# Reading an antibody interface on an antibiotic biosynthesis monooxygenase

The target was an antibiotic biosynthesis monooxygenase from Actinomycetes, or possibly one domain of it. The binding site was largely helical, rich in charged side chains, and bordered by a strand and loops.

Target sequence: MSVRIVLEMRVLDSCEPADFLREWDNVSKAVATFSGNLGQALGRSLLDDRIFFVTSDWIDEPSFRAFETSERQDELTAGLRSLRASARMNVQQILIEHKGDRP

Starting antibody Fv: VH: QVQLQQSGAELVKPGASVKLSCKASGYTLTRSVIYWVKQRPGQGLEWIGEIFFYNGRANFNEKFKSKATLTVDKSSSTAYMQLSSLTSEDSAVYYCTRHRFLKYWGQGTLVTVSA VL: DIQMTQSPASLSVSVGETVTITCRASENTENPFAWYQQKQGKSPQLLVYANDLLADGVPSRFSGSGSGTQYSLKINSLQSEDFGSYYCQHYYNNFFTFGGGTKLEIK

A model of the two together, with the target as the first chain:
Amino acid sequence: MSVRIVLEMRVLDSCEPADFLREWDNVSKAVATFSGNLGQALGRSLLDDRIFFVTSDWIDEPSFRAFETSERQDELTAGLRSLRASARMNVQQILIEHKGDRP
Amino acid sequence: QVQLQQSGAELVKPGASVKLSCKASGYTLTRSVIYWVKQRPGQGLEWIGEIFFYNGRANFNEKFKSKATLTVDKSSSTAYMQLSSLTSEDSAVYYCTRHRFLKYWGQGTLVTVSA
Amino acid sequence: DIQMTQSPASLSVSVGETVTITCRASENTENPFAWYQQKQGKSPQLLVYANDLLADGVPSRFSGSGSGTQYSLKINSLQSEDFGSYYCQHYYNNFFTFGGGTKLEIK
């Protein structure tokens, strides 16, 4: 079953939002090349503009864990990790999913 | 293989400072994070802080914020930790590690603070 | 900050026995735990990451489990090479916290 990662990040006060967005865009493009990745999205909290959420979907948990523990992931995400004050990650198994009827 | 090689043992007097090094061998690592860990004789592990090669930013355990200073030299793939105002409480083995799951550990540097 | 309570502090057991070491975090952060083994005179080595995944080369007699604020490392059928110290570790808000350690001694 597919898994969804939700990563909440608070960006450092000293970090320009555009720099964070640029770094995330580069990271996400690289993550999309990993086996089993189904895509990412970055959102900004509508309640606190220093808080950003990543959703990342993977074909199964083993594929996500292989990415998560890889040397490539560690090096790839270090720049992003240096721009944030905190992070919290939630890993979900997708049980039911419906697409809207009117795209 | 990438290995972390740490500087040799230090015997120092109280009140002095010491600078420890941690060099990555095998590759030039420009996006790594180096973590520092303290272990007093017969005691457990205590996280000191971390430093990002990417931009030189460091984060510290509050306990060590005034004790330790972390720096990096990208051209030599070397991280440094300076410990200041040494006391007997600073006598320990100091490890550097790499990877956010602390997969790679240096051999440790013994610091002995003795009058 | 998150406090980690690891128990027992020491344990004397015979080869072939099953051992369980536990860690409690002071609050549920939903971030993963890791476990490290340290043999005397050596650097720590990663055993378990992401709560229950074995590092490369770690025998299957080791297993990690847990959820919320309580996590465990289990060693089935203890071998003589398994004695040493064990540490749990938690990462949250850019801080690493280690448990106080468990010294595993062969009876």
């Amino acid at each position: 079953m597919s898994v969804r990662i939700v990563l909440e990040m608070r960006v450092l006060d000293s970090c320009e939002p555009a720099d964070f967005l640029r770094e995330w865009d580069n990271v996400s493009k690289a993550v999309a090349t990993f086996s089993g990745n189904l895509g990412q999205a970055l959102g900004r909290s509508l309640l606190d503009d220093r808080i950003f959420f990543v959703t990342s979907d993977w074909i199964d948990e083993p594929s996500f864990r292989a990415f998560e523990t890889s040397e490539r992931q560690d090096e790839l995400t270090a720049g992003l990790r240096s721009l944030r004050a905190s992070a919290r990650m939630n890993v979900q198994q997708i049980l039911i999913e419906h697409k809207g009827d009117r795209p | 293989q990438v290995q972390l090689q740490q500087s040799g043992a230090e015997l120092v007097k109280p009140g002095a400072s010491v600078k420890l090094s941690c060099k990555a061998s095998g590759y030039t690592l420009t996006r790594s994070v180096i973590y520092w860990v303290k272990q007093r004789p017969g005691q457990g592990l205590e996280w000191i802080g971390e430093i990002f090669f990417y931009n030189g930013r460091a984060n510290f355990n509050e306990k060590f914020k005034s004790k330790a200073t972390l720096t990096v030299d990208k051209s030599s793939s070397t991280a440094y930790m300076q410990l200041s105002s040494l006391t007997s409480e600073d006598s320990a083995v100091y490890y550097c590690t790499r990877h956010r799951f602390l997969k790679y550990w240096g051999q440790g540097t013994l610091v002995t603070v003795s009058a | 900050d998150i406090q980690m309570t690891q128990s027992p502090a020491s344990l004397s057991v015979s080869v072939g026995e099953t051992v369980t070491i536990t860690c409690r975090a002071s609050e549920n952060t939903e971030n993963p735990f890791a476990w490290y083994q340290q043999k005397q005179g050596k650097s720590p080595q990663l055993l378990v990451y992401a709560n229950d995944l074995l590092a490369d080369g770690v025998p299957s007699r080791f297993s990690g489990s847990g959820s919320g604020t309580q996590y465990s490392l289990k060693i089935n059928s203890l071998q003589s090479e398994d004695f040493g110290s064990y540490y749990c570790q938690h990462y949250y808000n850019n801080f690493f916290t280690f448990g106080g350690g468990t010294k595993l001694e062969i009876k």

Heavy-chain residues carry the prefix H:, light-chain residues L:, and target residues none; numbering is sequential along each chain. All structures, and all verdicts on whether a swap helped, hurt or preserved binding, came from computation rather than measurement.

## Round 1

H:R31→K, H:R100→N and L:N93→D came together. H:R31 had formed a salt bridge with E23, H:R100 had one with E68, and L:N93 had grazed S86 and A87.

Predicted binding was about the same, so the starting design stayed. Both salt bridges vanished, while H:N100 kept hydrogen bonds to Q73 and D74. New packing elsewhere, against A78 and R65, may have compensated.

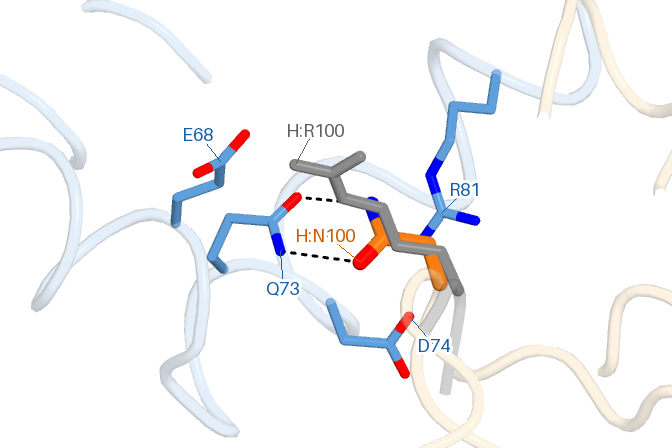
H:R100→N near E68, Q73, D74 and R81, with the old side chain gray, the new one orange and target residues blue. Each close-up shows one of several predicted models, with close polar atoms joined by dashes; the discussion ignores those that don't recur across predictions.

## Round 2

L:N93→A shortened a side chain that only brushed S86 and A87.

The modelled interaction held steady, and the swap was not kept. Alanine made similarly faint contact, suggesting that the amide had contributed little.

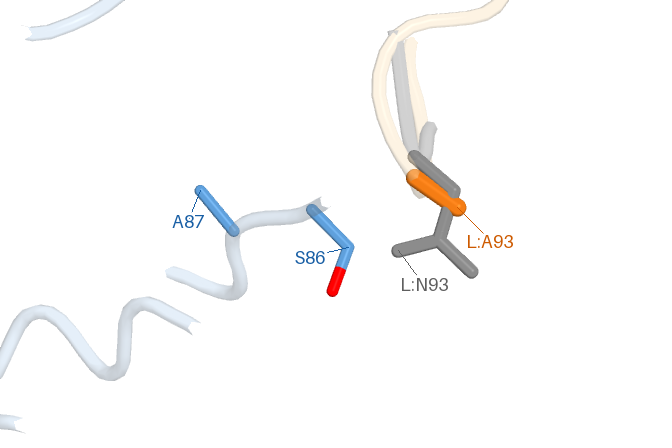
L:N93→A beside S86 and A87.

## Round 3

L:N94→R replaced a CDR-L3 residue that hydrogen-bonded to the A85 backbone.

The variant ranked about level and was set aside. Arginine bonded to the R84 backbone and packed against A85, apparently an even trade.

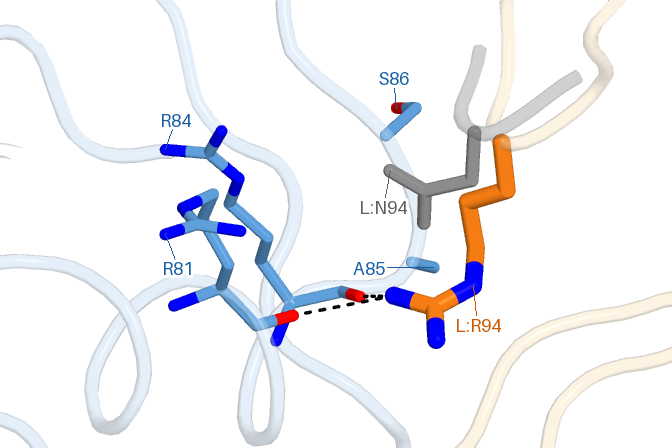
L:N94→R with R81, R84, A85 and S86.

## Round 4

L:E30→Y, in CDR-L1, removed a salt bridge with R88 and a hydrogen bond to N90.

Predicted binding was stronger, making this the best design so far. Tyrosine packed against E61, F64, M89 and V91 and hydrogen-bonded to E61. Its ring probably covered a hydrophobic patch between helix and strand that glutamate had left unused.

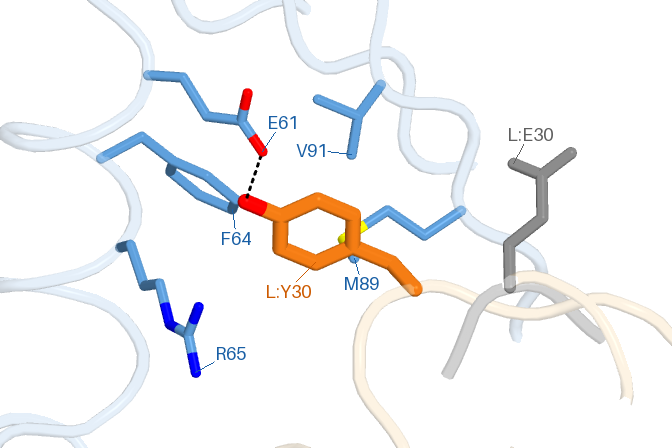
L:E30→Y among E61, F64, R65, M89 and V91, with the old binder overlaid on the new pose.

## Round 5

H:R100→K altered a CDR-H3 arginine that bonded to E68, Q73 and D74.

The modelled interaction got weaker, and the swap was dropped. Lysine kept the positive charge but lost E68, and contacts elsewhere loosened. Losing E68 is an incomplete explanation, since the asparagine variant of round 1 had tolerated it.

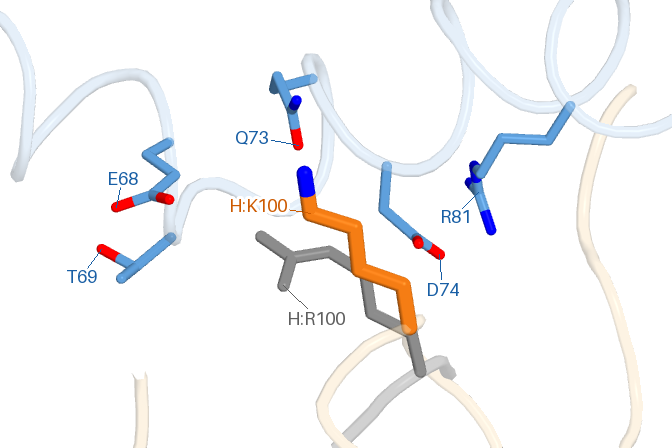
H:R100→K with E68, T69, Q73, D74 and R81.

## Round 6

This round combined H:R31→K, H:H99→G and L:N31→Y. H:R31 had paired with E23, H:H99 had bonded to E71 and rested on D74, and L:N31 had skimmed R65.

The design ranked lower and was discarded. L:Y31 packed against M89, but both new heavy-chain residues made only faint contact. Their lost bonds may have outweighed the gain, though no swap was isolated.

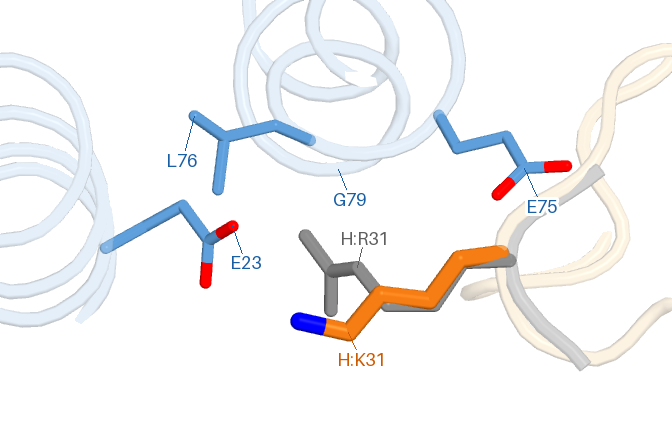
H:R31→K near E23, E75, L76 and G79.

## Round 7

The swaps were H:L29→S, H:A58→G and L:N94→D. Neither heavy-chain residue had touched the target steadily, and L:N94 now only grazed R81 and R84.

Predicted binding was stronger, and all three were carried forward. L:D94 formed a salt bridge with R84, H:S29 brushed E75, and H:G58 stayed out of contact. Charge pairing was a plausible contributor, but the credit belongs to the set.

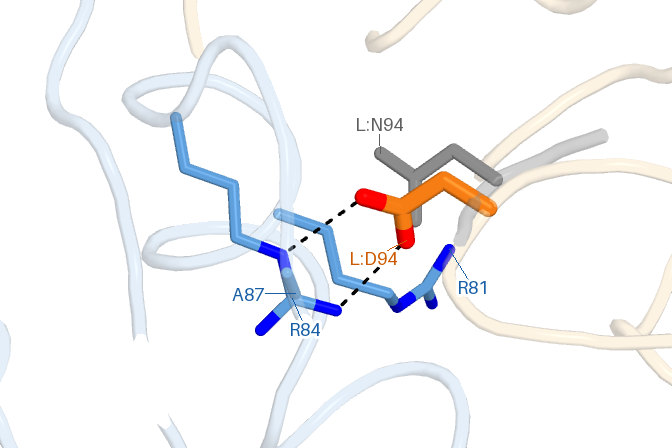
L:N94→D beside R81, R84 and A87.

## Round 8

H:Y27→F, H:R57→H and H:K103→T were tried together. H:Y27 had bonded to E75, and H:K103 had paired with E71. H:R57 had packed against L12 and S82 and bonded to the R81 and R84 backbones.

The ranking barely moved, so none was kept. Those polar contacts all disappeared, although H:H57 retained the packing. The lost bonds may have been worth little, as is common where water competes for them.

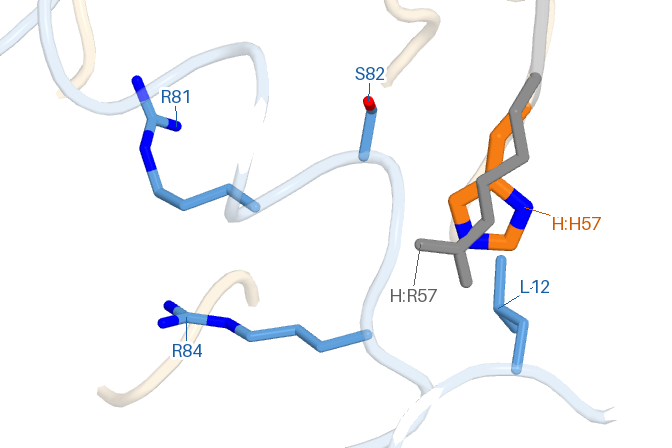
H:R57→H with L12, R81, S82 and R84.

## Round 9

H:S32→A and H:R100→S accompanied L:Y30→K. H:S32 had bonded to E75, H:R100 to E68, Q73 and D74, and L:Y30 had covered the hydrophobic patch.

The modelled interaction got far weaker, and the set was rejected. H:A32 lost its bond, H:S100 held only D74, and L:K30 merely brushed R65. Uncovering the patch while placing lysine near an arginine may have hurt, alongside the heavy-chain losses.

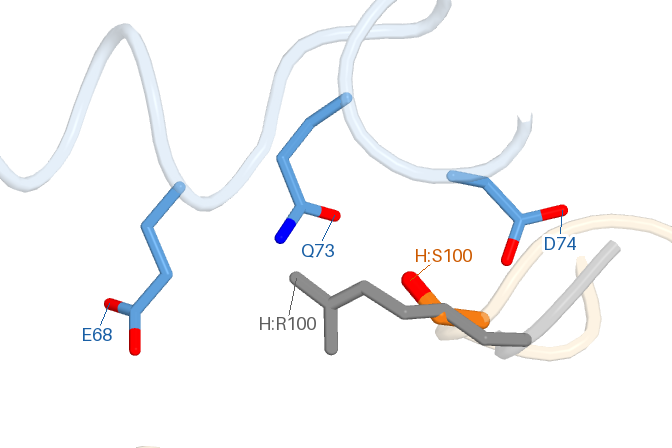
H:R100→S near E68, Q73 and D74.

## Round 10

Next came H:S32→L, H:H99→G and H:R100→N. H:S32 had bonded to E75, H:H99 had rested on D74, and H:R100 had engaged E68, Q73 and D74.

This variant ranked higher and became the best design so far. H:L32 and H:G99 made little contact, while H:N100 bonded to the E68 and S70 backbones. Elsewhere, H:V33 packed against A78, H:Y35 against D74 and H:Y54 against E23.

A reshaped CDR-H3 may have let the heavy chain settle closer. Both swaps in that loop had appeared earlier in sets that brought no gain, so context probably mattered.

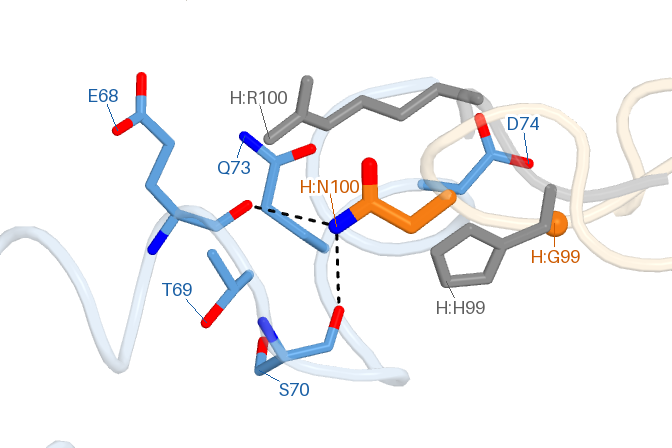
H:R100→N and H:H99→G with E68, T69, S70, Q73 and D74, the old binder overlaid on the new pose.

## Round 11

Three aromatic residues changed: H:Y27→F, H:F52→S and H:F101→W. H:Y27 had bonded to E75, H:F52 had lain against A78, R81 and S82, and H:F101 against T69.

Predicted binding was much weaker, and nothing carried over. H:F27 lost contact, H:W101 still covered T69, and H:S52 scarcely reached A78. Since H:Y27→F had been tolerated in round 8, losing the H:F52 ring was the leading suspect.

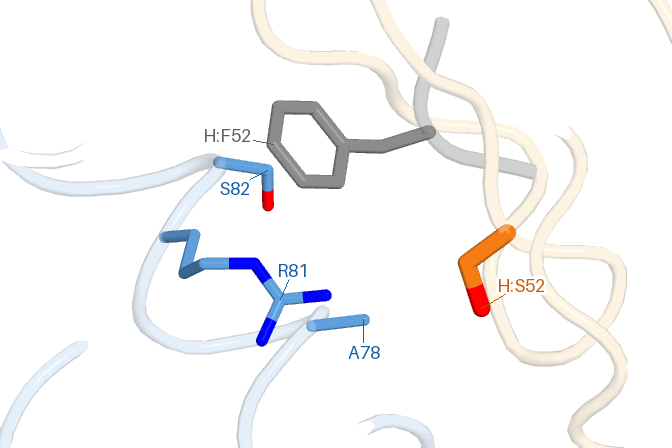
H:F52→S facing A78, R81 and S82.

## Round 12

H:Y54→F joined L:Y30→D and L:P32→L. H:Y54 had touched E23 and G79, L:Y30 had bonded to E61 and covered the patch, and L:P32 had grazed R65 and E68.

The modelled interaction was essentially unchanged, and the best design so far stood. H:F54 kept its packing but lost a hydrogen bond to E23. L:D30 bonded to the V91 backbone and L:L32 packed against E68, perhaps offsetting the missing ring.

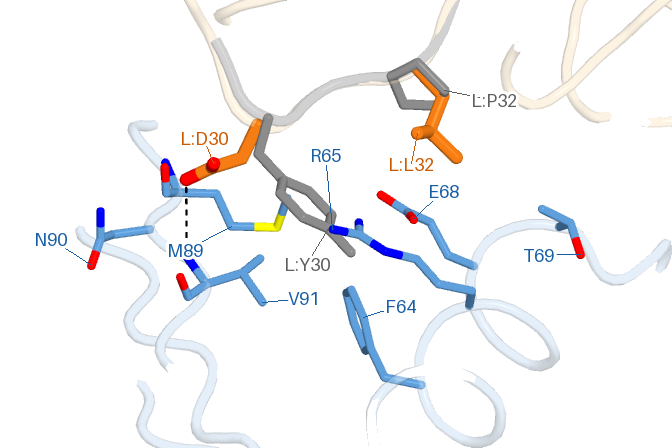
L:Y30→D and L:P32→L with F64, R65, E68, M89 and V91.

## Round 13

This set was H:Y54→L, L:Y30→S and L:Y91→K. The first tyrosine had contacted E23 and G79, the second E61 and the patch, and the third had brushed R81 and R84.

The design ranked about the same and was not adopted. H:L54 and L:S30 made only faint contact, and L:K91 sat near the like-charged R81. The contacts do not explain this tolerance.

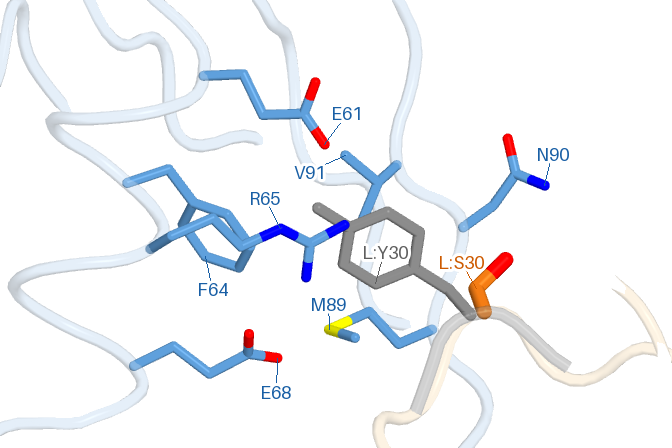
L:Y30→S near E61, F64, R65, M89 and V91.

## Round 14

H:F52→L came with L:Y30→M and L:L53→F. H:F52 had packed against A78, R81 and S82, L:Y30 had covered the patch, and L:L53 had skimmed T69.

Predicted binding was far weaker, so the set was dropped. H:L52 lost A78 and L:M30 only grazed M89 and N90, although L:F53 gained packing on E61, P62 and R65. Because L:Y30 had been replaceable in rounds 12 and 13, suspicion again fell on losing H:F52, without proof.

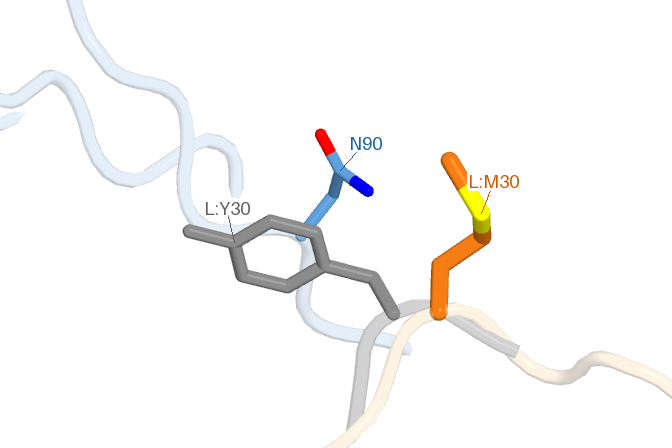
L:Y30→M near N90, with the old binder overlaid on the new pose.

## Round 15

H:F101→G, H:Y104→W and L:Y92→R were combined. H:F101 had packed against T69, while H:Y104 and L:Y92 had brushed E71 and R88, respectively.

The variant ranked lower and was left behind. H:G101 lost contact, H:W104 packed against E71, and L:R92 bonded to Q73 and paired with D74, close to R81. Repulsion from R81 and the uncovered T69 may have outweighed these gains.

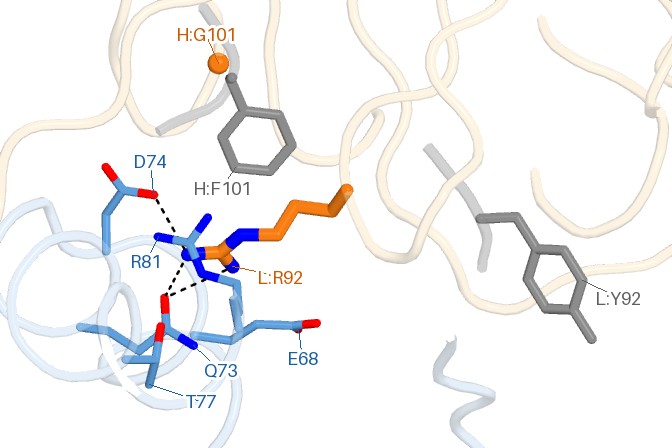
L:Y92→R and H:F101→G with E68, Q73, D74 and R81, the old binder overlaid on the new pose.

## Round 16

The swaps were H:R57→F, L:P32→N and L:Y49→F. H:R57 had engaged L12, S82 and the R81 and R84 backbones, L:P32 had grazed R65 and E68, and L:Y49 had rested on T69.

The modelled interaction got much weaker, and the set was discarded. L:F49 kept its packing, L:N32 brushed M89, and H:F57 barely reached S82. Histidine had preserved the packing on L12 and S82 in round 8, so its loss here may have mattered.

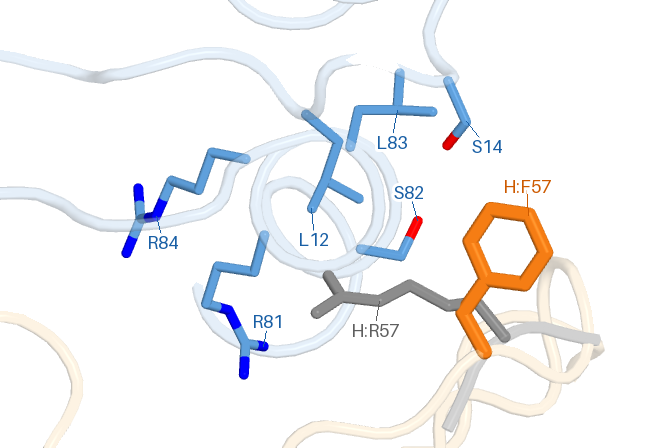
H:R57→F with L12, R81, S82 and R84.

## What this target wants from a binder

The best design overall came from round 10 and ranked far higher than the start, with a confidently predicted interface. It carried H:L29→S, H:S32→L, H:A58→G, H:H99→G, H:R100→N, L:E30→Y and L:N94→D.

Final sequence: VH: QVQLQQSGAELVKPGASVKLSCKASGYTSTRLVIYWVKQRPGQGLEWIGEIFFYNGRGNFNEKFKSKATLTVDKSSSTAYMQLSSLTSEDSAVYYCTRGNFLKYWGQGTLVTVSA VL: DIQMTQSPASLSVSVGETVTITCRASENTYNPFAWYQQKQGKSPQLLVYANDLLADGVPSRFSGSGSGTQYSLKINSLQSEDFGSYYCQHYYNDFFTFGGGTKLEIK

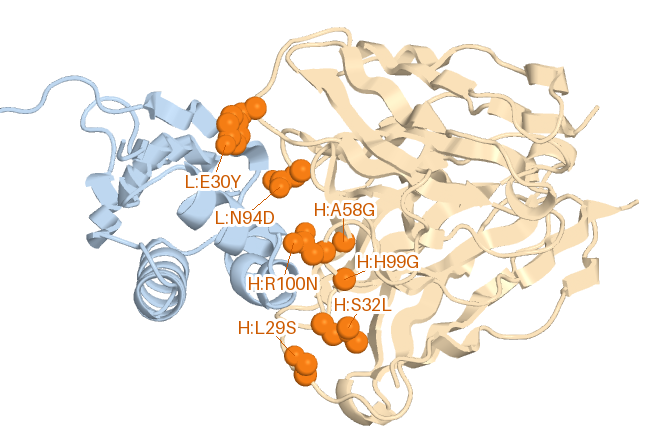
The whole final complex, with the target pale blue, the binder pale orange and side chains that differ from the start as orange spheres.

The predictions favored aromatic cover at H:F52 against A78, R81 and S82, at H:F101 against T69, and at L:Y30 against F64, M89 and V91. Only L:E30→Y improved predicted binding as a lone swap, and even that tyrosine was replaceable in some combinations.

Around these rings, they favored an acid at L:D94 facing R84, and arginine or histidine at H:57 packing against L12 and S82. H:N100, beside H:G99 and with H:L32, suited the E68 and S70 backbones.

They argued against lysine for arginine at H:100 and, with less certainty because swaps came in groups, against shrinking H:F52 or H:F101, phenylalanine at H:57, and lysine or methionine at L:30. Despite the site's many charges, preserving every salt bridge was unnecessary for stronger predicted binding.